# Substitutions in a nanobody designed against a DUF952 protein

The target is a DUF952 domain-containing protein from Alphaproteobacteria.

Target sequence: MITKLIYKIFTHEEWKNFQRKNFFFNSLDAESGFVHLSTKKQVEGTIKKYFFDQSILVLVSFKLADLKKNLKWEISRDGNLFPHFYGTLDIKKVYNFKIIRQSL

Starting nanobody, numbered sequentially along the chain: EVKLVESGGGLVQPGGSLRLSCAASGSVFSLKVMGWYRQTPGKQRDLVADINRRGSTEYGDSVKGRFTISRDNTKNTVYLQMNSLKPEDTAVYYCYGSISPDLVYWGQGTQVTVSS

Folding the sequences together gives this model.
């Protein structure tokens, strides 16, 4: 594998806003101050836990190398390390995306 | 702002049981995940259990089979039934609630002590 990827799971509305505004950043209301990202292995579990009520999701990938400077690998839940991004995601750095449809 | 209030901690003998409760109030939106972490002095917080609004659960390895998590979505309250308690279960138990992976809130904690 030549390119390592890291993922953000977007709701359909979040993806549309990201495309329109060109930037996505951590919520101002979040105590954490980070954007939660996922490794490939962590995507399915995160969807099941947090996105069970969404019929359409957009799985967006970024090159790890493009985000690495602002990534911290922190214990989030279940005792596992999750990549937390301290900064603003730029639409120009999107590597790929995939539409995920799920039954409600 | 979301506020989490734990109750039900205390002192119990080994083999005994306790039931913890945590009620969420404040900001209008429902928490997607609620649960419990615990912490002993000098250690990181460890997952005890959590549950999402559809009832999907996750448990820490050391509590599987002994603890049961449940929630009442209408009251924004999560419950932890702790059976067959052991001295190593002694810790401060923190309720947490989460709207998204990016937005997590913590309670003040309640002490559970298991001692003969």

All structures, and the effect of every substitution, are inferred from computational predictions rather than measured.

## Round 1: V33F, E58L and S100Q

Against the target, the V33F/E58L/S100Q variant is predicted to perform far worse than the baseline, here the starting design. In that design, CDR1 Val33 rests against target Lys49 and Tyr50, CDR2 Glu58 forms a salt bridge with the same lysine, and CDR3 Ser100 grazes the tyrosine. The variant cannot be placed reliably. Crowding by phenylalanine and loss of the charge pair are both possible causes.

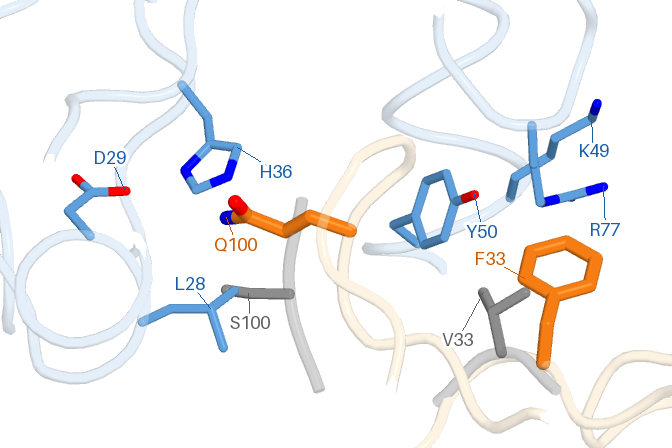
V33F and S100Q with target Leu28, His36, Lys49 and Tyr50, showing old side chains in gray, new ones in orange and target residues in blue. Each close-up shows one of several predicted models, with close polar atoms joined by dashes; the text goes by what most predictions agree on, which may be fewer bonds.

## Round 2: S98D

S98D seems, in the prediction, to hurt binding. CDR3 Ser98 lies against target Tyr50 and hydrogen-bonds to it, whereas the aspartate variant has no dependable pose. A carboxylate can also accept a hydrogen bond, but its charge may be costly to bury beside the ring.

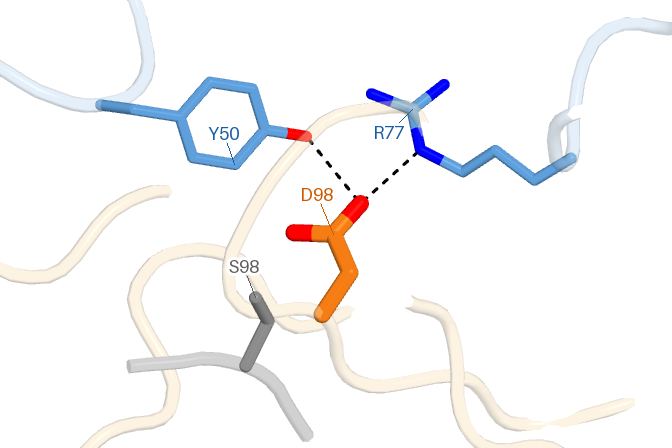
S98D with target Tyr50 and Arg77.

## Round 3: V33T

V33T, compared with the baseline, produces much looser predicted binding. Threonine has nearly the shape of valine but replaces a methyl group with a hydroxyl. Its placement is uncertain, yet the size of the loss suggests that the helical surface at target Lys49 and Tyr50 favors a nonpolar neighbor. Lysine offers a hydrocarbon stem as well as a charged tip.

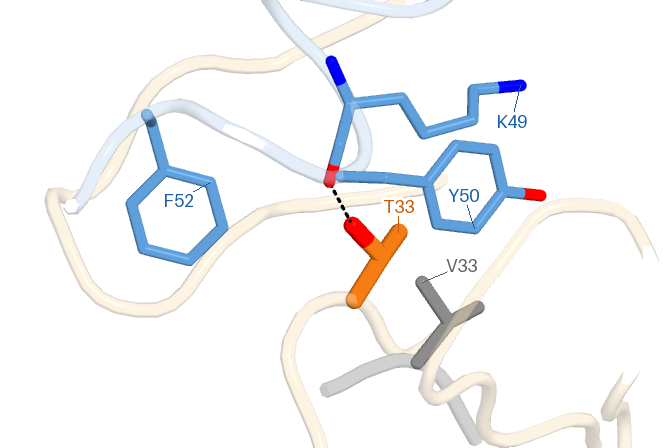
V33T with target Lys49, Tyr50 and Phe52.

## Round 4: S56D, S98M and S100I

After S56D, S98M and S100I, the modelled interface is plausibly much less stable. Binder Ser56 and Ser100 make only marginal contact with target Lys48 and Tyr50, respectively, while binder Ser98 hydrogen-bonds to that tyrosine. Methionine removes the hydroxyl used in this bond, but with the arrangement unresolved, no single substitution can be blamed.

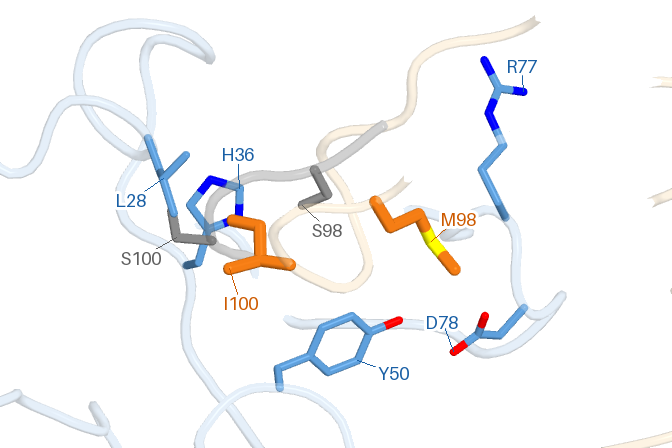
S98M and S100I with target Leu28, His36, Tyr50 and Arg77.

## Round 5: R53Y, S100G and D102K

As a result of R53Y, S100G and D102K, predicted affinity decreases. CDR2 Arg53 leans on target Phe52. CDR3 Asp102 forms a salt bridge with target Lys8 and also contacts Ser32, Val35 and His36. The variant yields no trustworthy pose. Charge reversal at binder position 102 could replace attraction with repulsion, and glycine could loosen the loop.

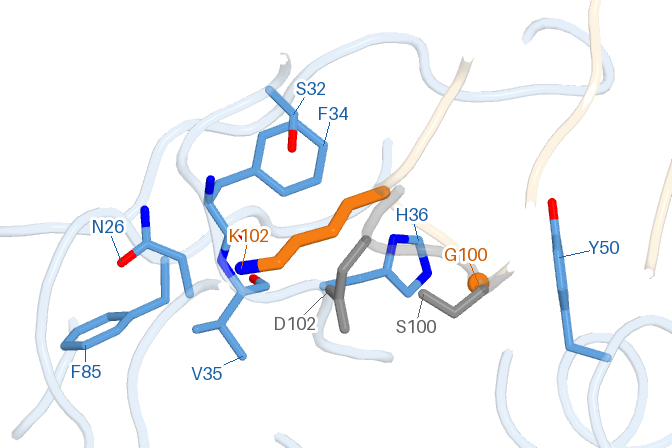
D102K and S100G laid onto the earlier design's pose, with target Ser32, Val35, His36 and Tyr50.

## Round 6: V33I, N52L and S100L

The V33I/N52L/S100L mutant looks like an improvement in the prediction and becomes the baseline. Binder Ile33 retains valine's contacts with target Lys49 and Tyr50. In CDR2, Leu52 gives up asparagine's hydrogen bonds to the backbone of target Lys48 and Lys49 but stays against target Phe52. Binder Leu100 reaches target Leu28, His36 and Phe51, a largely nonpolar patch that serine did not engage.

The pose also shifts. CDR1 Phe29 now meets target Ser27, Leu28 and Glu31, and binder Glu58 no longer sits near the like charge of target Asp78. Binder Lys32 loses contact with target Phe52, and binder Arg54 loses its hydrogen bond to that residue's backbone. Greater hydrophobic burial plausibly outweighs these losses, although the substitutions share the credit.

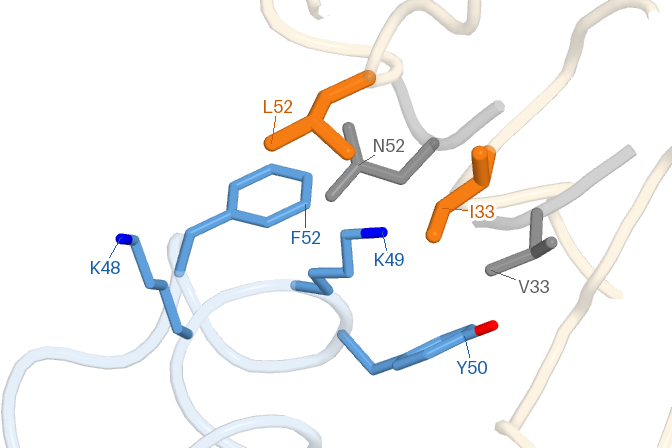
N52L and V33I with target Lys48, Lys49, Tyr50 and Phe52.

## Round 7: R54I, D102M and Y105E

The R54I/D102M/Y105E variant is predicted to perform far worse than the new baseline. In the shifted pose, binder Asp102 hydrogen-bonds to target His36 and His84 and lies against Phe82. Binder Arg54 contacts target Phe52, and binder Tyr105 skims target Arg77. Methionine is a poor partner for the histidines, which may contribute, but the variant's contacts cannot be read reliably.

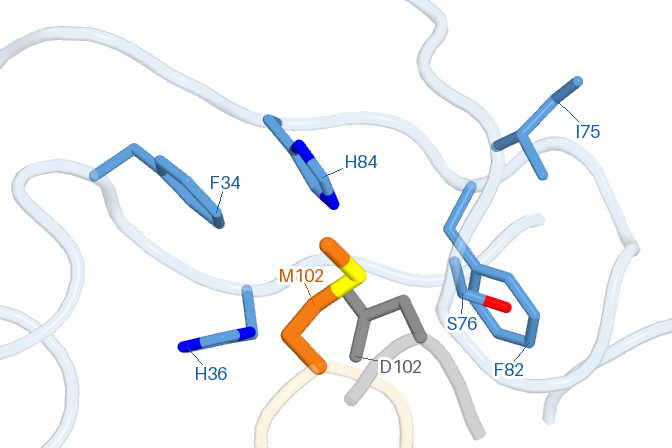
D102M with target His36, Phe82 and His84.

## Round 8: P101E

P101E appears to hurt predicted binding severely. CDR3 Pro101 nestles against target Thr46, Tyr50 and Phe82. Glutamate keeps the aromatic contacts and adds a hydrogen bond to Tyr50, but loses Thr46 and brings negative charge close to target Asp78. Repulsion and the loss of proline's backbone rigidity probably outweigh both that bond and the new contacts of binder Tyr96 and Leu100.

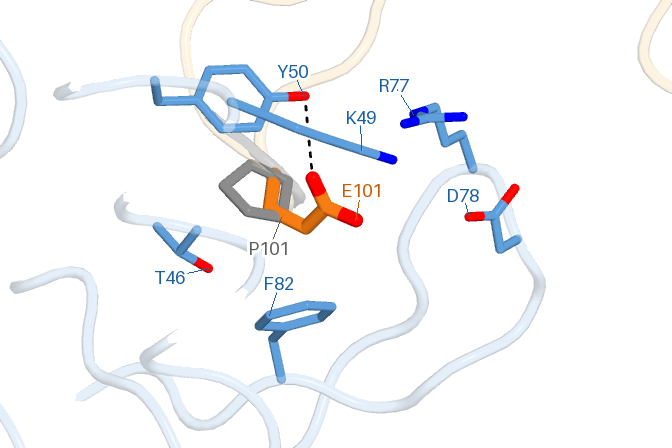
P101E with target Thr46, Tyr50, Asp78 and Phe82.

## Round 9: R54N

R54N produces tighter predicted binding than the baseline and is carried forward. Like arginine, asparagine at this CDR2 position rests against target Phe52. Elsewhere, binder Lys32 gains a hydrogen bond to the backbone of target Tyr50, and binder Tyr105 settles against target Arg77. Since the local contact is unchanged, the shorter, neutral side chain may help indirectly by letting the nanobody seat better.

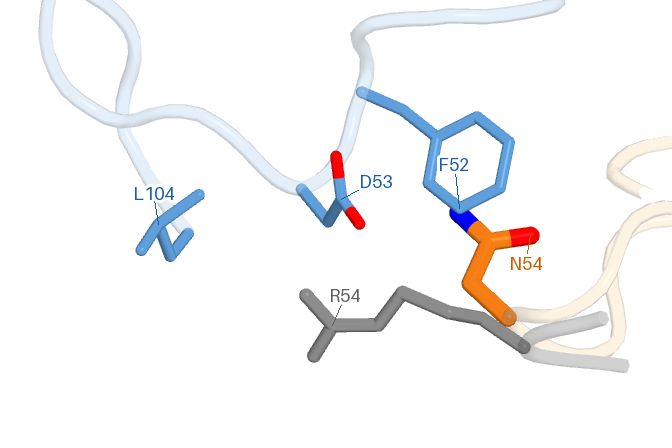
R54N with target Phe52 and Asp53.

## Round 10: F29L, E58D and P101L

With F29L, E58D and P101L, the predicted interface is plausibly far less stable. Leucine offers less surface than binder Phe29 to target Ser27, Leu28 and Glu31. Aspartate shortens the reach of binder Glu58 toward target Lys49, and replacing Pro101 frees the CDR3 backbone beside target Thr46, Tyr50 and Phe82. The model finds no convincing placement, so these explanations remain tentative.

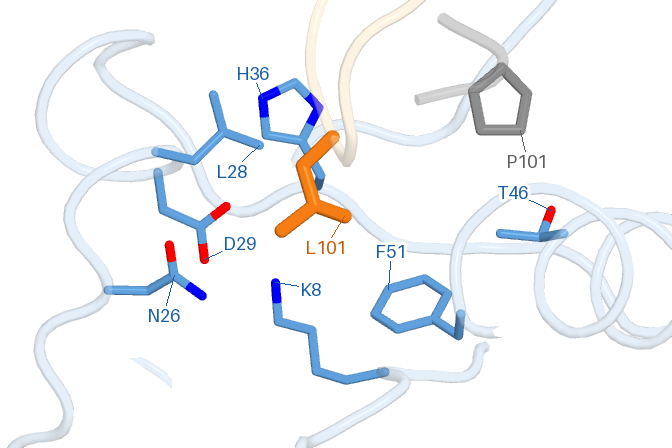
P101L laid onto the earlier design's pose, with target Leu28, His36, Thr46 and Phe51.

## Round 11: F29L, L100I and D102F

Following F29L, L100I and D102F, computed affinity falls sharply. Besides shrinking binder Phe29, this set moves the branch point of the side chain that meets target Leu28, His36 and Phe51. It also replaces the carboxylate bonded to target His36 and His84 with a bulky ring. The resulting pose is too uncertain to show which change matters most.

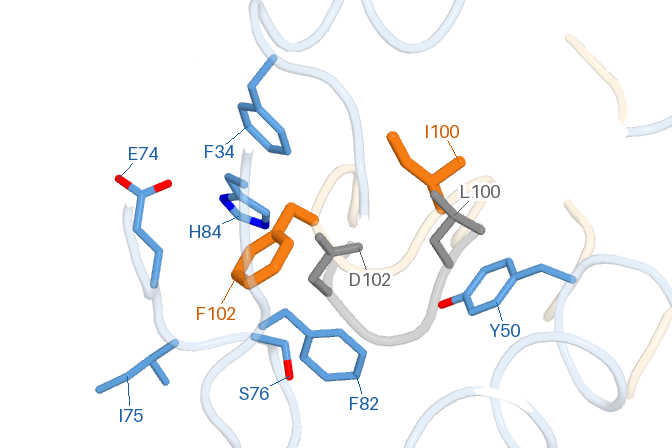
D102F and L100I with target Phe34, Tyr50, Phe82 and His84.

## Round 12: D102S

The D102S mutant looks like a large step backward in the prediction. Binder Ser102 still hydrogen-bonds to target His36 and His84, but rests against His84 instead of Phe82. Binder Tyr96 and Val104 replace Tyr105 against target Arg77. Hydrogen bonding alone is apparently insufficient here, and the histidines may favor the charge and reach of a carboxylate.

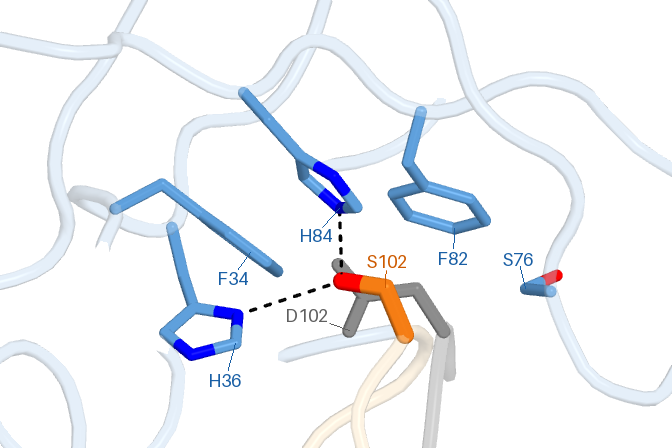
D102S with target His36, Phe82 and His84.

## Round 13: N54E, P101M and L103Y

Against the target, the N54E/P101M/L103Y variant is expected to perform much worse than the baseline. It adds charge where binder Asn54 meets target Phe52, removes the rigid Pro101, and enlarges CDR3 Leu103, which lies against target Leu28 and His36. No reliable complex emerges. The loss is consistent with a preference for proline but does not isolate it.

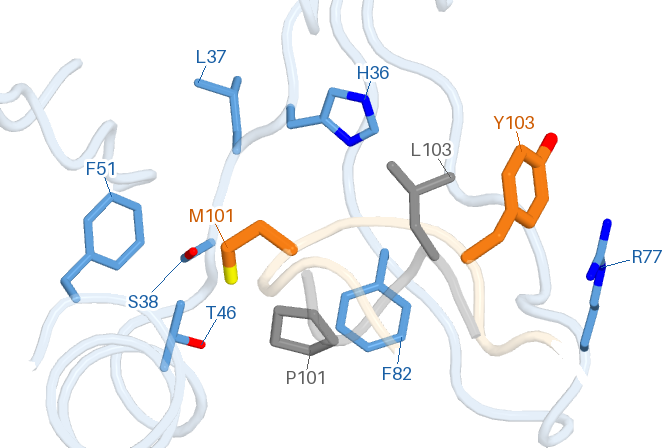
P101M and L103Y laid onto the earlier design's pose, with target His36, Thr46, Phe51 and Phe82.

## Round 14: I99W

I99W seems to weaken predicted binding greatly. CDR3 Ile99 contacts target Leu28, whereas tryptophan leaves that residue and only brushes target Tyr50. Binder Phe29 also loses its contacts with target Ser27, Leu28 and Glu31. The large indole probably fits this corner poorly, disturbing CDR1 as well as its own site.

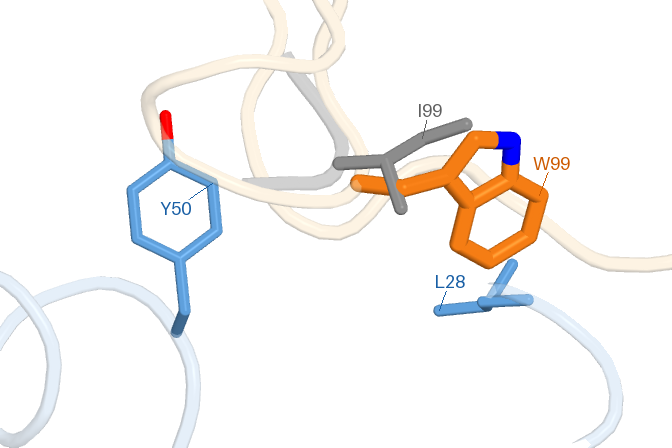
I99W with target Leu28 and Tyr50.

## Round 15: K32A, L52E and P101V

Together, K32A, L52E and P101V produce far looser predicted binding than the baseline. CDR1 Lys32 lies along target Tyr50 and hydrogen-bonds to its backbone, while binder Leu52 contacts target Lys49 and Phe52. Truncating the lysine, charging the leucine site and replacing Pro101 could each be harmful. The variant's position is too poorly defined to distinguish among them.

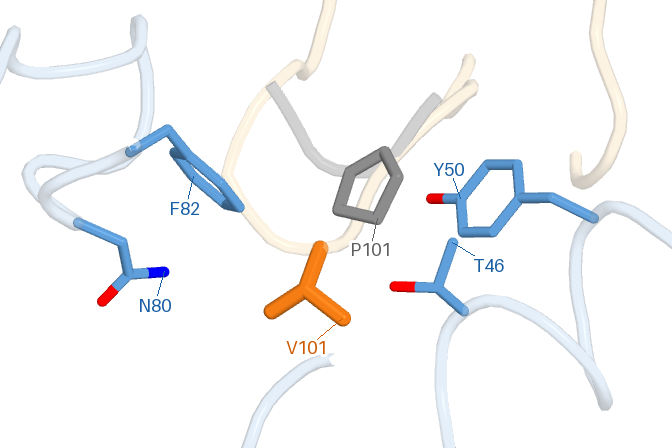
P101V laid onto the earlier design's pose, with target Thr46, Tyr50 and Phe82.

## Round 16: R53S, S98A and D102S

After R53S, S98A and D102S, the modelled interface is plausibly less stable. Binder Ser53 retains little of arginine's contact with target Phe52, and Ala98 loses the hydrogen bond and most of the contact with target Tyr50. Binder Ser102 bonds to target His84 but no longer engages His36 or Phe82, and binder Leu103 also leaves His36. The decline is milder than with D102S alone, which the contacts do not explain.

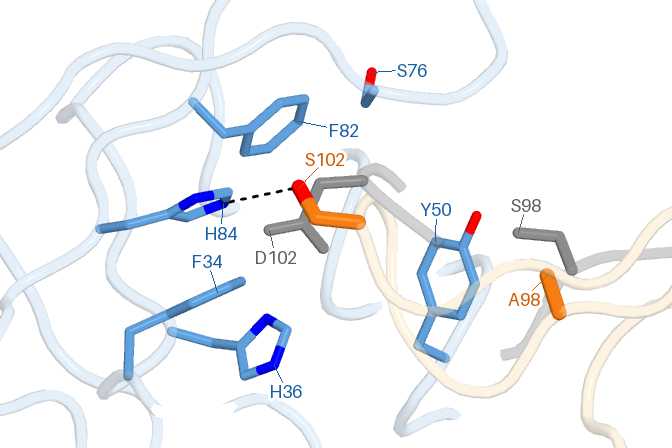
D102S and S98A with target His36, Tyr50, Phe82 and His84.

## Round 17: K32E, I33Y and L103I

As a result of K32E, I33Y and L103I, predicted affinity drops steeply. The set reverses a charge beside target Tyr50, puts a large ring where binder Ile33 meets target Lys49 and Tyr50, and reshapes the side chain against target Leu28 and His36. The pose is unresolved. As in round 1, an aromatic residue at binder position 33 may be too large, though neither round tests it alone.

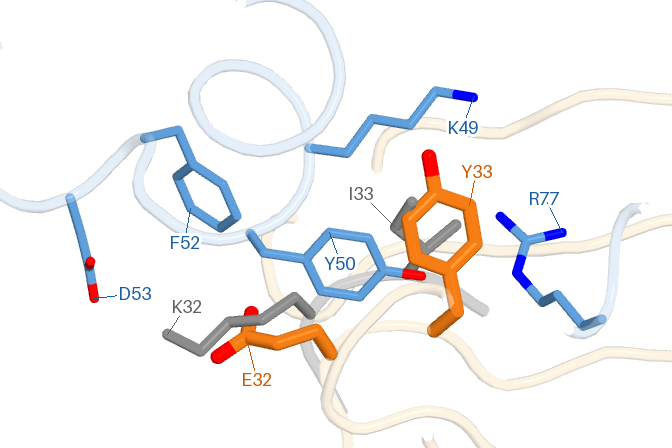
K32E and I33Y with target Lys49, Tyr50, Phe52 and Asp53.

## Round 18: K32E

The K32E mutant looks like a step backward in the prediction. Binder Glu32 stays against target Tyr50 but loses the hydrogen bond to its backbone, plausibly because glutamate cannot donate one as lysine does. A new salt bridge between binder Arg53 and target Asp53 does not compensate. The smaller decline suggests that I33Y, L103I or both add to the loss in round 17.

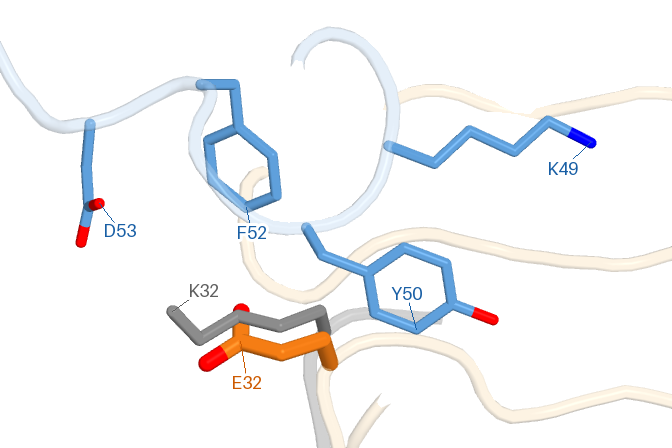
K32E with target Tyr50, Phe52 and Asp53.

## Round 19: L100V

The L100V variant is predicted to perform far worse than the baseline. The shorter valine keeps contact with target Leu28 and His36 but no longer reaches Phe51. Binder Lys32 loses its hydrogen bond to the target Tyr50 backbone, and binder Tyr105 leaves target Arg77. New contacts, including a hydrogen bond from framework Tyr37 to target Asp78, do not offset this. Leucine's extra length appears important for seating the loop.

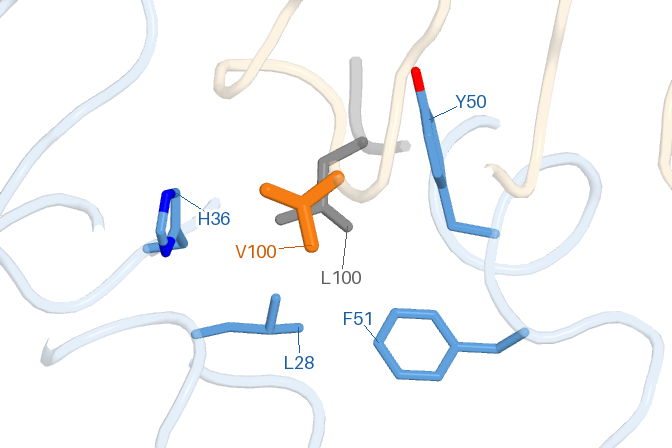
L100V with target Leu28, His36, Tyr50 and Phe51.

## The resulting design and the target's preferences

The best design is that of round 9, carrying V33I, N52L, R54N and S100L. It is predicted to bind far better than the starting nanobody, with moderate confidence in the modelled interface.

Final sequence: EVKLVESGGGLVQPGGSLRLSCAASGSVFSLKIMGWYRQTPGKQRDLVADILRNGSTEYGDSVKGRFTISRDNTKNTVYLQMNSLKPEDTAVYYCYGSILPDLVYWGQGTQVTVSS

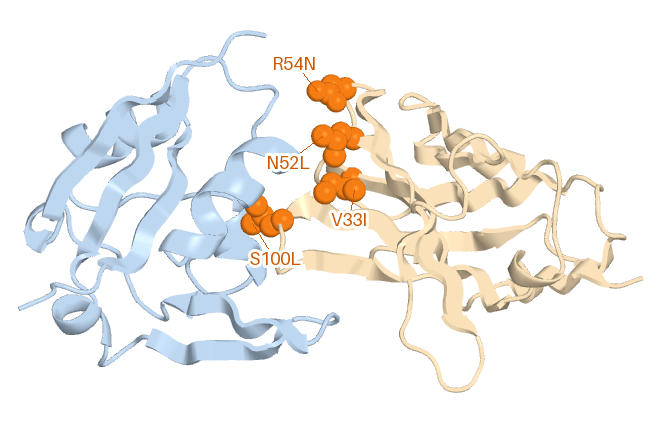
The whole final complex, with the target in pale blue, the binder in pale orange and side chains that differ from the start as orange spheres.

The predictions favor a closely fitted CDR3, with Ile99 against target Leu28, Leu100 reaching Leu28, His36 and Phe51, and Pro101 against Thr46, Tyr50 and Phe82. They also favor a carboxylate at binder position 102 for target His36 and His84, and a small hydroxyl side chain at position 98 for Tyr50. Binder Phe29 and Leu103 extend the contact around target Leu28, although neither is changed alone.

Around target Lys49, Tyr50 and Phe52, the favored design presents aliphatic residues at binder positions 33 and 52 and the neutral Asn54. Binder Lys32 supplies a hydrogen bond to the target backbone, and Glu58 pairs with target Lys49.

The predictions argue against acidic residues at binder positions 32, 98 and 101, polar threonine at 33, bulky tryptophan at 99, and shortening to valine at 100 or serine at 102. Overall, they favor nonpolar side chains of the right size and shape, supported by well-placed polar bonds.